# Side chains at the interface: a minibinder for a bacterial VOC domain protein

Target, a bacterial VOC domain-containing protein: MQIGHIELFVTDTAQARQFYEDVLGLEVTAVQGNGQFIWLKLADTEILLRPGLESPFISAYDQATAGLVLYTDNIDQTARTLARRGLKFQVNDGDDDCLTFTDPDGHWFQLVNPEDH

Starting binder, 64 residues: MARFLPAFTSREELALIRGFQEKYSSEYQYYSSPYSREEIAAKFDAFEERLRREKANGEFPFLR

The target's site includes a helical stretch from Gln15 to Val23, another from Ile75 to Arg85, and loop residues such as Gly86, Lys88 and Leu99. The binder meets it with two helices and the loop between them.

All structures and binding effects here are computed, and none is measured in a laboratory. Each step makes substitutions in the reference, the best design so far, and is compared with it.

## Step 1: Ala2Ile and Tyr30Phe

Problem: The binder's Ala2 has no lasting target contact. Its loop residue Tyr30 lies against the target's Gln18, Phe19 and Val23 and hydrogen-bonds to the Phe19 backbone. What follows from Ala2Ile with Tyr30Phe?

Solution: The variant ranks about level, so the reference stays. Ile2 remains free, and in a shifted pose Phe30 still touches Phe19 and Val23. The ring appears to matter more than its hydroxyl.

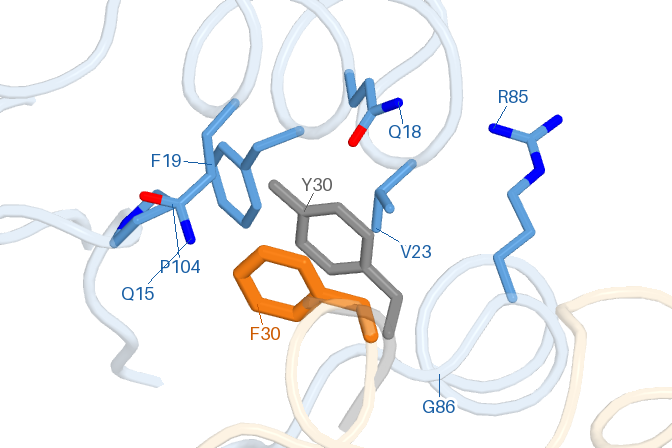
Tyr30Phe near the target's Gln18, Phe19 and Val23, with the old side chain gray, the new one orange and target residues blue. Only one of the repeated predictions is pictured each time, with dashes for its possible hydrogen bonds; the text follows the consensus of the predictions, so the two can differ.

## Step 2: Ala41Pro

Problem: Ala41, in the binder's second helix, rests against the target's Arg84. How does Ala41Pro fare?

Solution: Predicted affinity is essentially unchanged, and the reference stands. Pro41 keeps the Arg84 contact. Proline often disrupts helices, but this position seems to accommodate it.

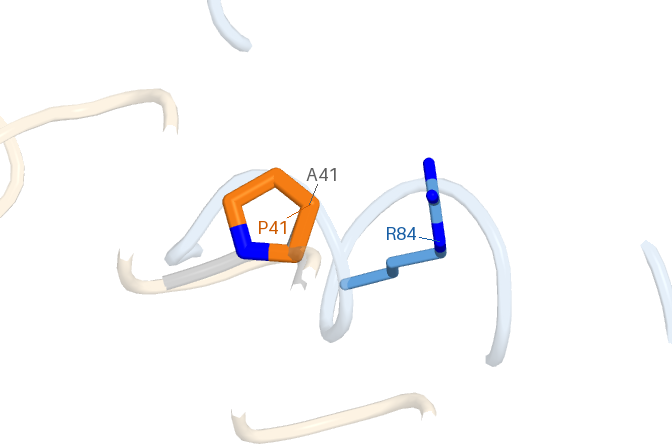
Ala41Pro beside the target's Arg84.

## Step 3: Phe8Leu, Ser26Gly, Tyr31Gly and Arg37Tyr

Problem: The binder's Phe8 and Ser26 make no steady contact, Tyr31 touches the target's Gln15 and Pro104, and Arg37 forms a salt bridge with its Asp22. What do Phe8Leu, Ser26Gly, Tyr31Gly and Arg37Tyr do together?

Solution: The ranking hardly moves, and none is kept. Gly31 only grazes Gln15, while Tyr37 lies against Asp22 and Val23. The binder's Tyr30 leaves Val23, reaches Pro104 and hydrogen-bonds to the Lys88 backbone. Gains may offset losses.

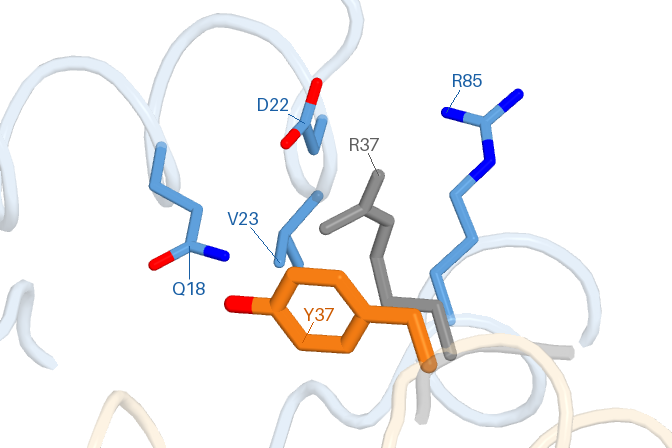
Arg37Tyr with the target's Gln18, Asp22, Val23 and Arg85.

## Step 4: Lys23Glu and Gln29Ala

Problem: Lys23, in the binder's first helix, has no regular target partner, and its loop residue Gln29 leans on the target's Lys88. Do Lys23Glu and Gln29Ala change the prediction?

Solution: Predicted binding is much the same, leaving the reference in place. Glu23 stays clear of the target and Ala29 still touches Lys88, suggesting that this contact needs no long side chain.

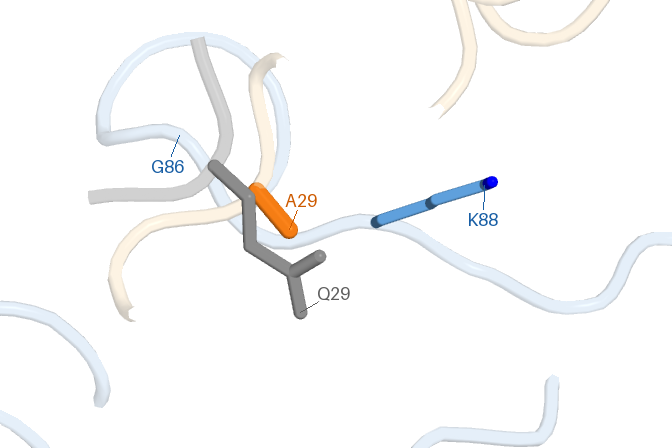
Gln29Ala near the target's Gly86 and Lys88.

## Step 5: Asp45Ser and Glu48Pro

Problem: On the binder's second helix, Asp45 forms a salt bridge with the target's Arg84, and Glu48 with its Arg80. What is the effect of Asp45Ser with Glu48Pro?

Solution: The pair is predicted to weaken binding and is dropped. No reliable bound structure emerges. Removing the acids that face these arginines is a plausible cause, though proline could also disturb the helix.

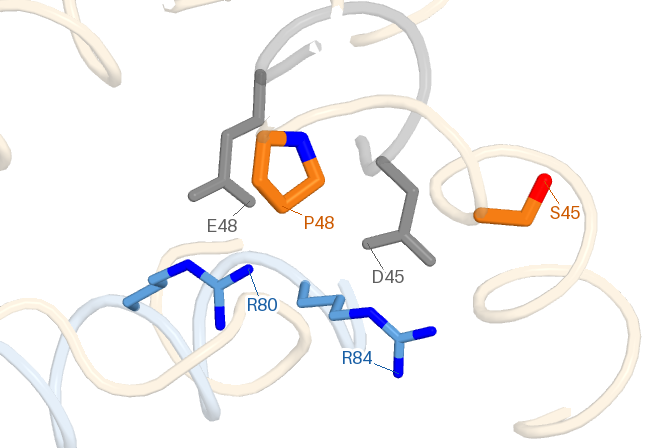
Asp45Ser and Glu48Pro, overlaid on the earlier pose, with the target's Arg80 and Arg84.

## Step 6: Tyr28His and Glu48Lys

Problem: The binder's loop residue Tyr28 just brushes the target's Gly86, while Glu48 pairs with its Arg80. Where do Tyr28His and Glu48Lys place the design?

Solution: It ranks lower, its placement on the target is uncertain, and the reference holds. Lysine would put a positive charge near Arg80, making repulsion a likely factor, but histidine's share cannot be separated.

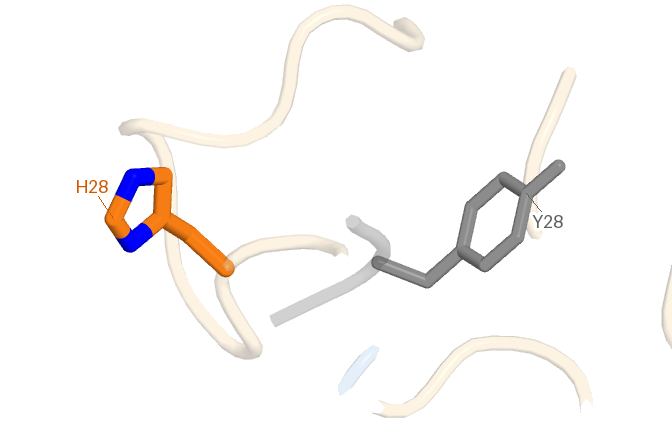
Tyr28His overlaid on the earlier pose, with no target residue close enough to draw.

## Step 7: Tyr30Lys

Problem: The binder's Tyr30 covers the target's Gln18, Phe19 and Val23. What does Tyr30Lys do at this patch?

Solution: Predicted affinity decreases, with no dependable pose, so tyrosine stays. Since phenylalanine is tolerated in step 1, this largely nonpolar patch probably prefers a ring to a flexible, charged chain.

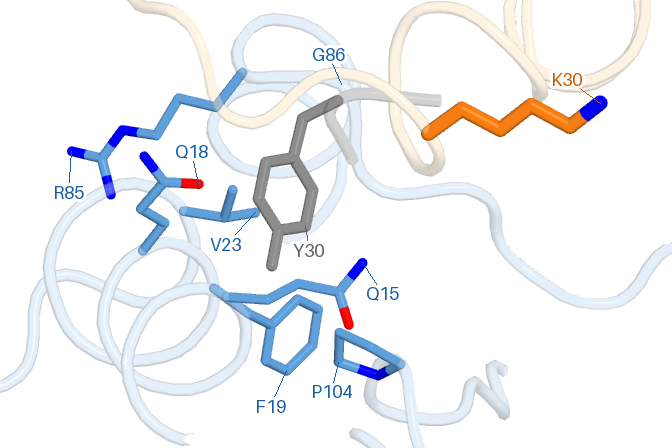
Tyr30Lys overlaid on the earlier pose, near the target's Gln18, Phe19 and Val23.

## Step 8: Leu14Phe and Tyr28Val

Problem: Leu14, in the binder's first helix, contacts the target's Leu99, and Tyr28 skims its Gly86. How do Leu14Phe and Tyr28Val compare with the reference?

Solution: The variant ranks higher and becomes the reference. Phe14 reaches Asp97 as well as Leu99, and Val28 settles against Lys88, while the binder's Tyr31 loses Gln15. A broader ring at 14 or a compact side chain at 28 could be responsible, or both.

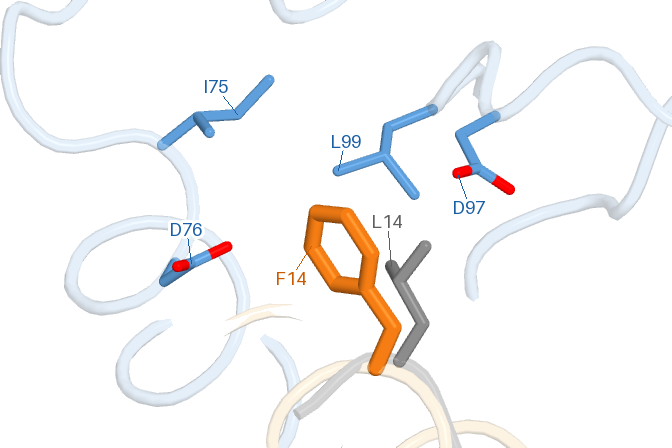
Leu14Phe among the target's Ile75, Asp76, Asp97 and Leu99.

## Step 9: Arg18Tyr, Gln29Glu, Tyr30Phe and Tyr31Ala

Problem: The binder's Arg18 now grazes the target's Val91, Gln29 touches Lys88, and Tyr31 touches Pro104. Tyr30 contacts the target's Phe19, Val23 and Gly86, hydrogen-bonding to the backbones of Phe19 and Gly86. What comes of Arg18Tyr, Gln29Glu, Tyr30Phe and Tyr31Ala?

Solution: Predicted affinity decreases sharply, no trustworthy pose is found, and the set is discarded. Changes at 29, 30 and 31 are tolerated in earlier steps, so altering them all at once may be too much, or Tyr18 may fit poorly.

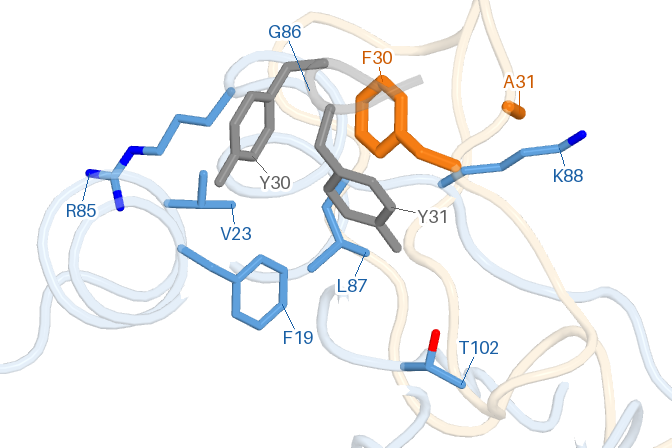
Tyr30Phe and Tyr31Ala overlaid on the earlier pose, near the target's Phe19, Val23, Gly86 and Lys88.

## Step 10: Phe14Ala, Phe20Leu, Ala41Ser and Glu48Asp

Problem: The binder's Phe14 lies on the target's Asp97 and Leu99, Phe20 brushes Ala83, Ala41 meets Arg84, and Glu48 pairs with Arg80. How does the design respond to Phe14Ala, Phe20Leu, Ala41Ser and Glu48Asp?

Solution: It ranks far lower and has no convincing pose, so the reference remains. Alanine removes nonpolar bulk from beside Leu99, and aspartate has less reach toward Arg80. Either could contribute, but no substitution is isolated.

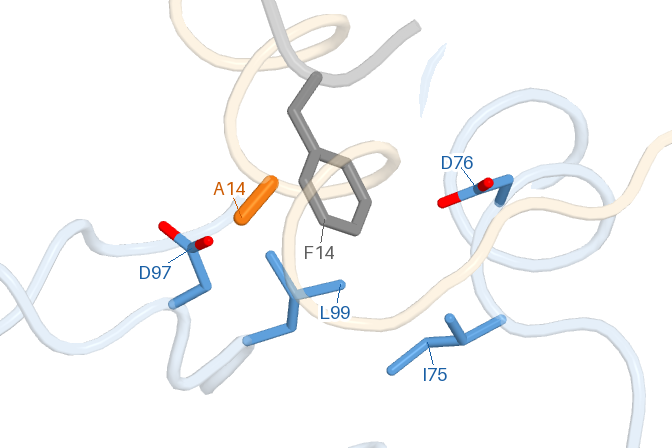
Phe14Ala overlaid on the earlier pose, with the target's Ile75, Asp76, Asp97 and Leu99.

## Step 11: Val28Gln and Arg37Leu

Problem: The binder's Val28 sits against the target's Lys88, and Arg37 is salt-bridged to its Asp22. What happens with Val28Gln and Arg37Leu?

Solution: The pair is predicted to weaken binding greatly and is set aside, with the pose unresolved. The salt bridge is expendable in step 3, so its loss seems an incomplete explanation. Leucine's shape or a longer, polar residue at 28 may be at fault.

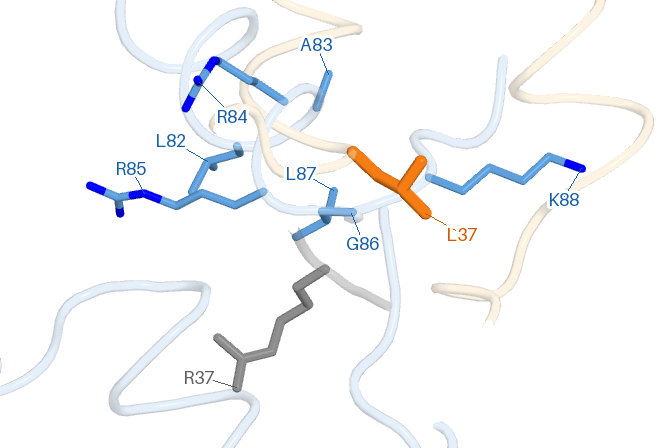
Arg37Leu overlaid on the earlier pose, with target residues Leu82 through Lys88.

## Step 12: Glu13Leu

Problem: Glu13, in the binder's first helix, touches the target's Asp76 and forms a salt bridge with its Arg80. Which way, if any, does Glu13Leu move the prediction?

Solution: Predicted affinity increases, and Leu13 joins the reference. It lies against both Asp76 and Arg80, probably covering their nonpolar portions while removing a negative charge beside Asp76. The binder's Asp45 now pairs with Arg80 and Arg18 meets Val91, although Phe14 loses Asp97, Val28 loses Lys88 and Ile40 loses Gly86.

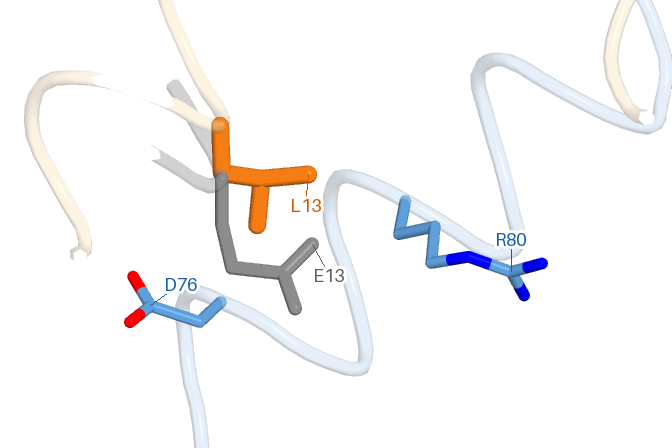
Glu13Leu beside the target's Asp76 and Arg80.

## Step 13: Glu27Phe, Gln29Gly, Tyr31Pro and Arg37Met

Problem: In the binder's loop, Glu27 has no steady contact, Gln29 touches the target's Lys88, and Tyr31 its Gln15 and Pro104. Arg37 still pairs with the target's Asp22. What results from Glu27Phe, Gln29Gly, Tyr31Pro and Arg37Met?

Solution: The set is predicted to strengthen binding, and all four carry forward. The pose shifts: Phe27 grazes Gly86, Gly29 makes a backbone-to-backbone hydrogen bond with Gly86, Pro31 meets Gln15, Gln18 and Phe19, and Met37 spans Asp22, Val23 and Arg85. Glycine and proline may reshape the loop to fit, though the credit belongs to the group.

Elsewhere, the binder's Ala7 and Phe8 engage Asp76, and Phe8 also reaches Arg80. Its Ser10 releases Asp76, and Ile17 leaves Ala79 and Ala83.

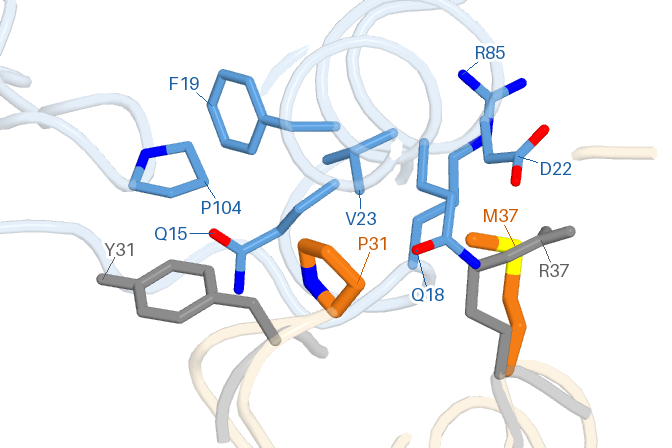
Tyr31Pro and Arg37Met with the target's Gln15, Gln18, Phe19, Asp22, Val23 and Arg85.

## Step 14: Val28Tyr

Problem: In this reference, the binder's Val28 again touches the target's Lys88. What does Val28Tyr, a return to the starting residue, bring?

Solution: The design ranks lower, so valine stays. Tyr28 contacts both Gly86 and Lys88, and the binder's Ser10 and Ile17 regain their partners as Ala7 and Phe8 lose theirs. These contacts offer no clear explanation, but a compact side chain may suit the loop better, consistent with steps 8 and 11.

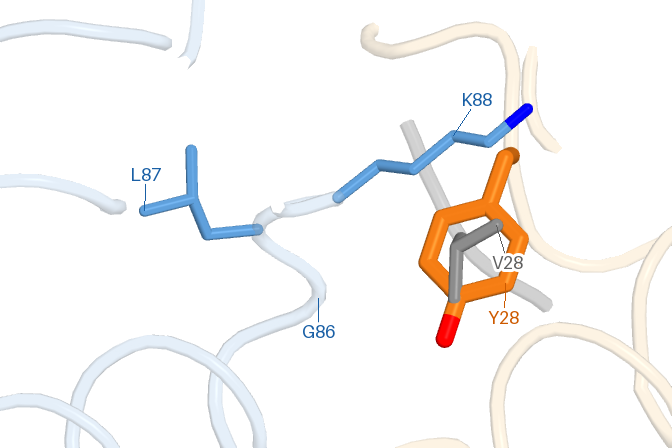
Val28Tyr near the target's Gly86, Leu87 and Lys88.

## Step 15: Phe44Leu

Problem: Phe44, in the binder's second helix, rests on the target's Ala83 and Arg84. How does Phe44Leu rank?

Solution: Far lower, and phenylalanine is retained. Leu44 touches the same residues, while the binder's Ala7 and Phe8 let go of the target. Contacts alone hardly account for so large a drop. A flat ring may fill this space better than a branched chain.

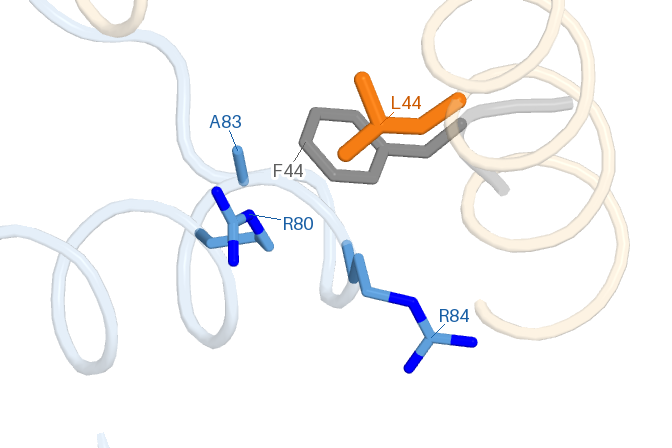
Phe44Leu with the target's Arg80, Ala83 and Arg84.

## Step 16: Phe44Tyr

Problem: Phe44Tyr adds a hydroxyl to the binder's ring beside the target's Ala83 and Arg84. What is the effect?

Solution: Predicted affinity decreases steeply, no credible pose appears, and the reference is kept. The hydroxyl may lack room or a hydrogen-bond partner. Together with leucine, this points to a snug, nonpolar space matched to phenylalanine.

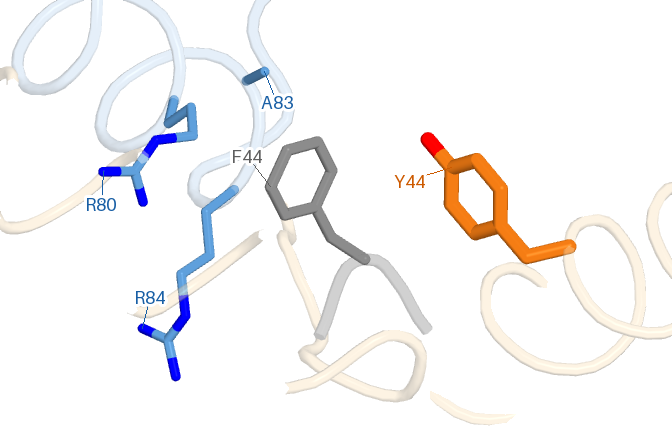
Phe44Tyr overlaid on the earlier pose, with the target's Arg80, Ala83 and Arg84.

## Step 17: Pro6Gln

Problem: Pro6, in the binder's N-terminal loop, has no persistent target contact. Does Pro6Gln matter?

Solution: The two designs rank about equally, so proline stays. Gln6 finds no partner either, and the binder's Ala7 slips off the target's Asp76, apparently at little cost.

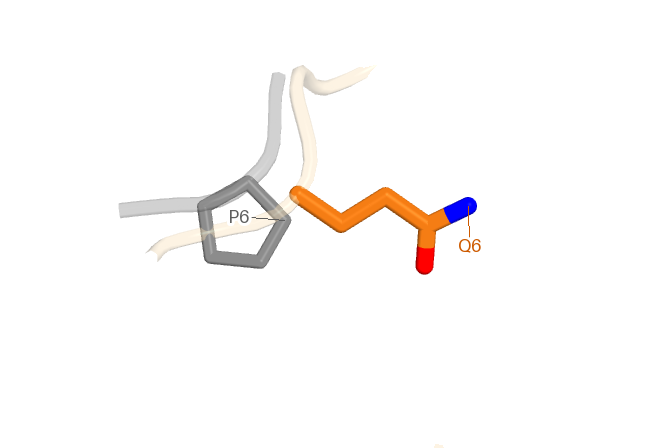
Pro6Gln, with no target residue near enough to draw.

## Step 18: Phe8Tyr and Phe44Leu

Problem: The binder's Phe8 touches the target's Arg80 and hydrogen-bonds through its backbone to Asp76, while Phe44 rests on Ala83 and Arg84. How do Phe8Tyr and Phe44Leu fare together?

Solution: They are predicted to weaken binding severely, and neither is adopted. Tyr8 and Leu44 keep those contacts, and Tyr8 also presses against Asp76. The binder's Tyr30 leaves Gly86 and takes over Gln18 and Phe19 from Pro31. Phe44Leu alone causes a large drop, making it the likely cause here.

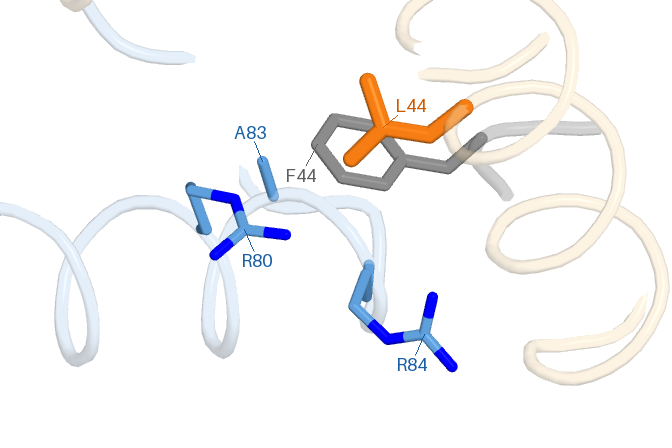
Phe44Leu against the target's Arg80, Ala83 and Arg84.

## Step 19: Ser26Glu

Problem: Ser26, in the binder's central loop, makes no steady target contact. What does Ser26Glu do?

Solution: The variant ranks higher and becomes the reference. Glu26 has no steady contact either. The binder's Ser10 regains its hydrogen bond to the target's Asp76, and Phe14 and Ile17 meet Ala79, while Ala7 and Phe8 disengage. A similar exchange accompanies the lower rank in step 14, so the contacts leave this gain unexplained. An indirect effect on loop shape or charge is possible.

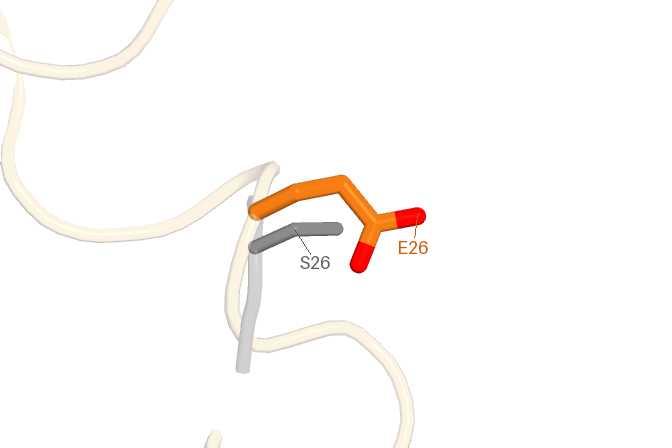
Ser26Glu, with no target residue within drawing range.

## The final design

The best design overall is: MARFLPAFTSRELFALIRGFQEKYSEFVGYPSSPYSMEEIAAKFDAFEERLRREKANGEFPFLR

It carries Glu13Leu, Leu14Phe, Ser26Glu, Glu27Phe, Tyr28Val, Gln29Gly, Tyr31Pro and Arg37Met. It ranks far higher than the start, and its interface is predicted with confidence.

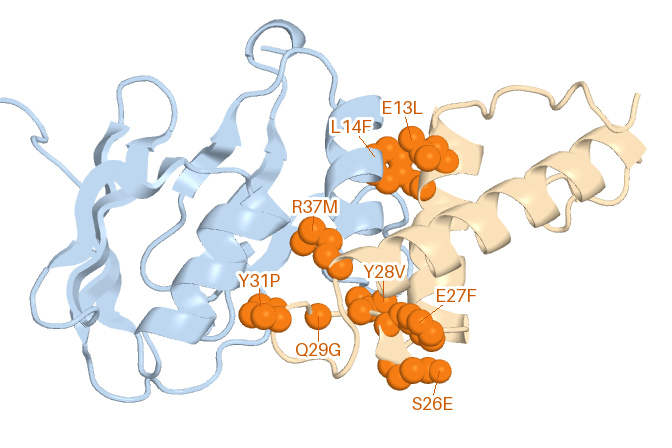
The whole final complex, with the target pale blue, the binder pale orange and side chains that differ from the start as orange spheres.

## What this target wants from a binder

On the binder's first helix, the predictions favor nonpolar side chains: Leu13 across the target's Asp76 and Arg80, Phe14 against Ala79 and Leu99, and Ile17 against Ala79 and Ala83. Of these, only Leu13 is tested alone. The binder's Ser10 and Gln21 add hydrogen bonds to the target's Asp76 and Phe89 backbone.

In the binder's loop, they favor compact Val28 beside the target's Lys88 and an aromatic ring at 30 near its Val23. Gly29 and Tyr30 bond to the target's Gly86 through their backbones, and Pro31 covers its Gln15, Gln18 and Phe19, though Gly29 and Pro31 are supported only as part of a group. Glu26 is preferred to serine for unclear reasons.

On the binder's second helix, the clearest preference is phenylalanine at 44, against the target's Arg80, Ala83 and Arg84. Asp45 and Glu48 complement those arginines, while position 37 can trade its salt bridge for methionine packing, at least alongside the loop changes.

The predictions disfavor leucine or tyrosine at binder position 44, lysine at 30 and tyrosine at 28. Removing or reversing the negative charges at 45 and 48 also looks risky, although that evidence comes only from combined substitutions.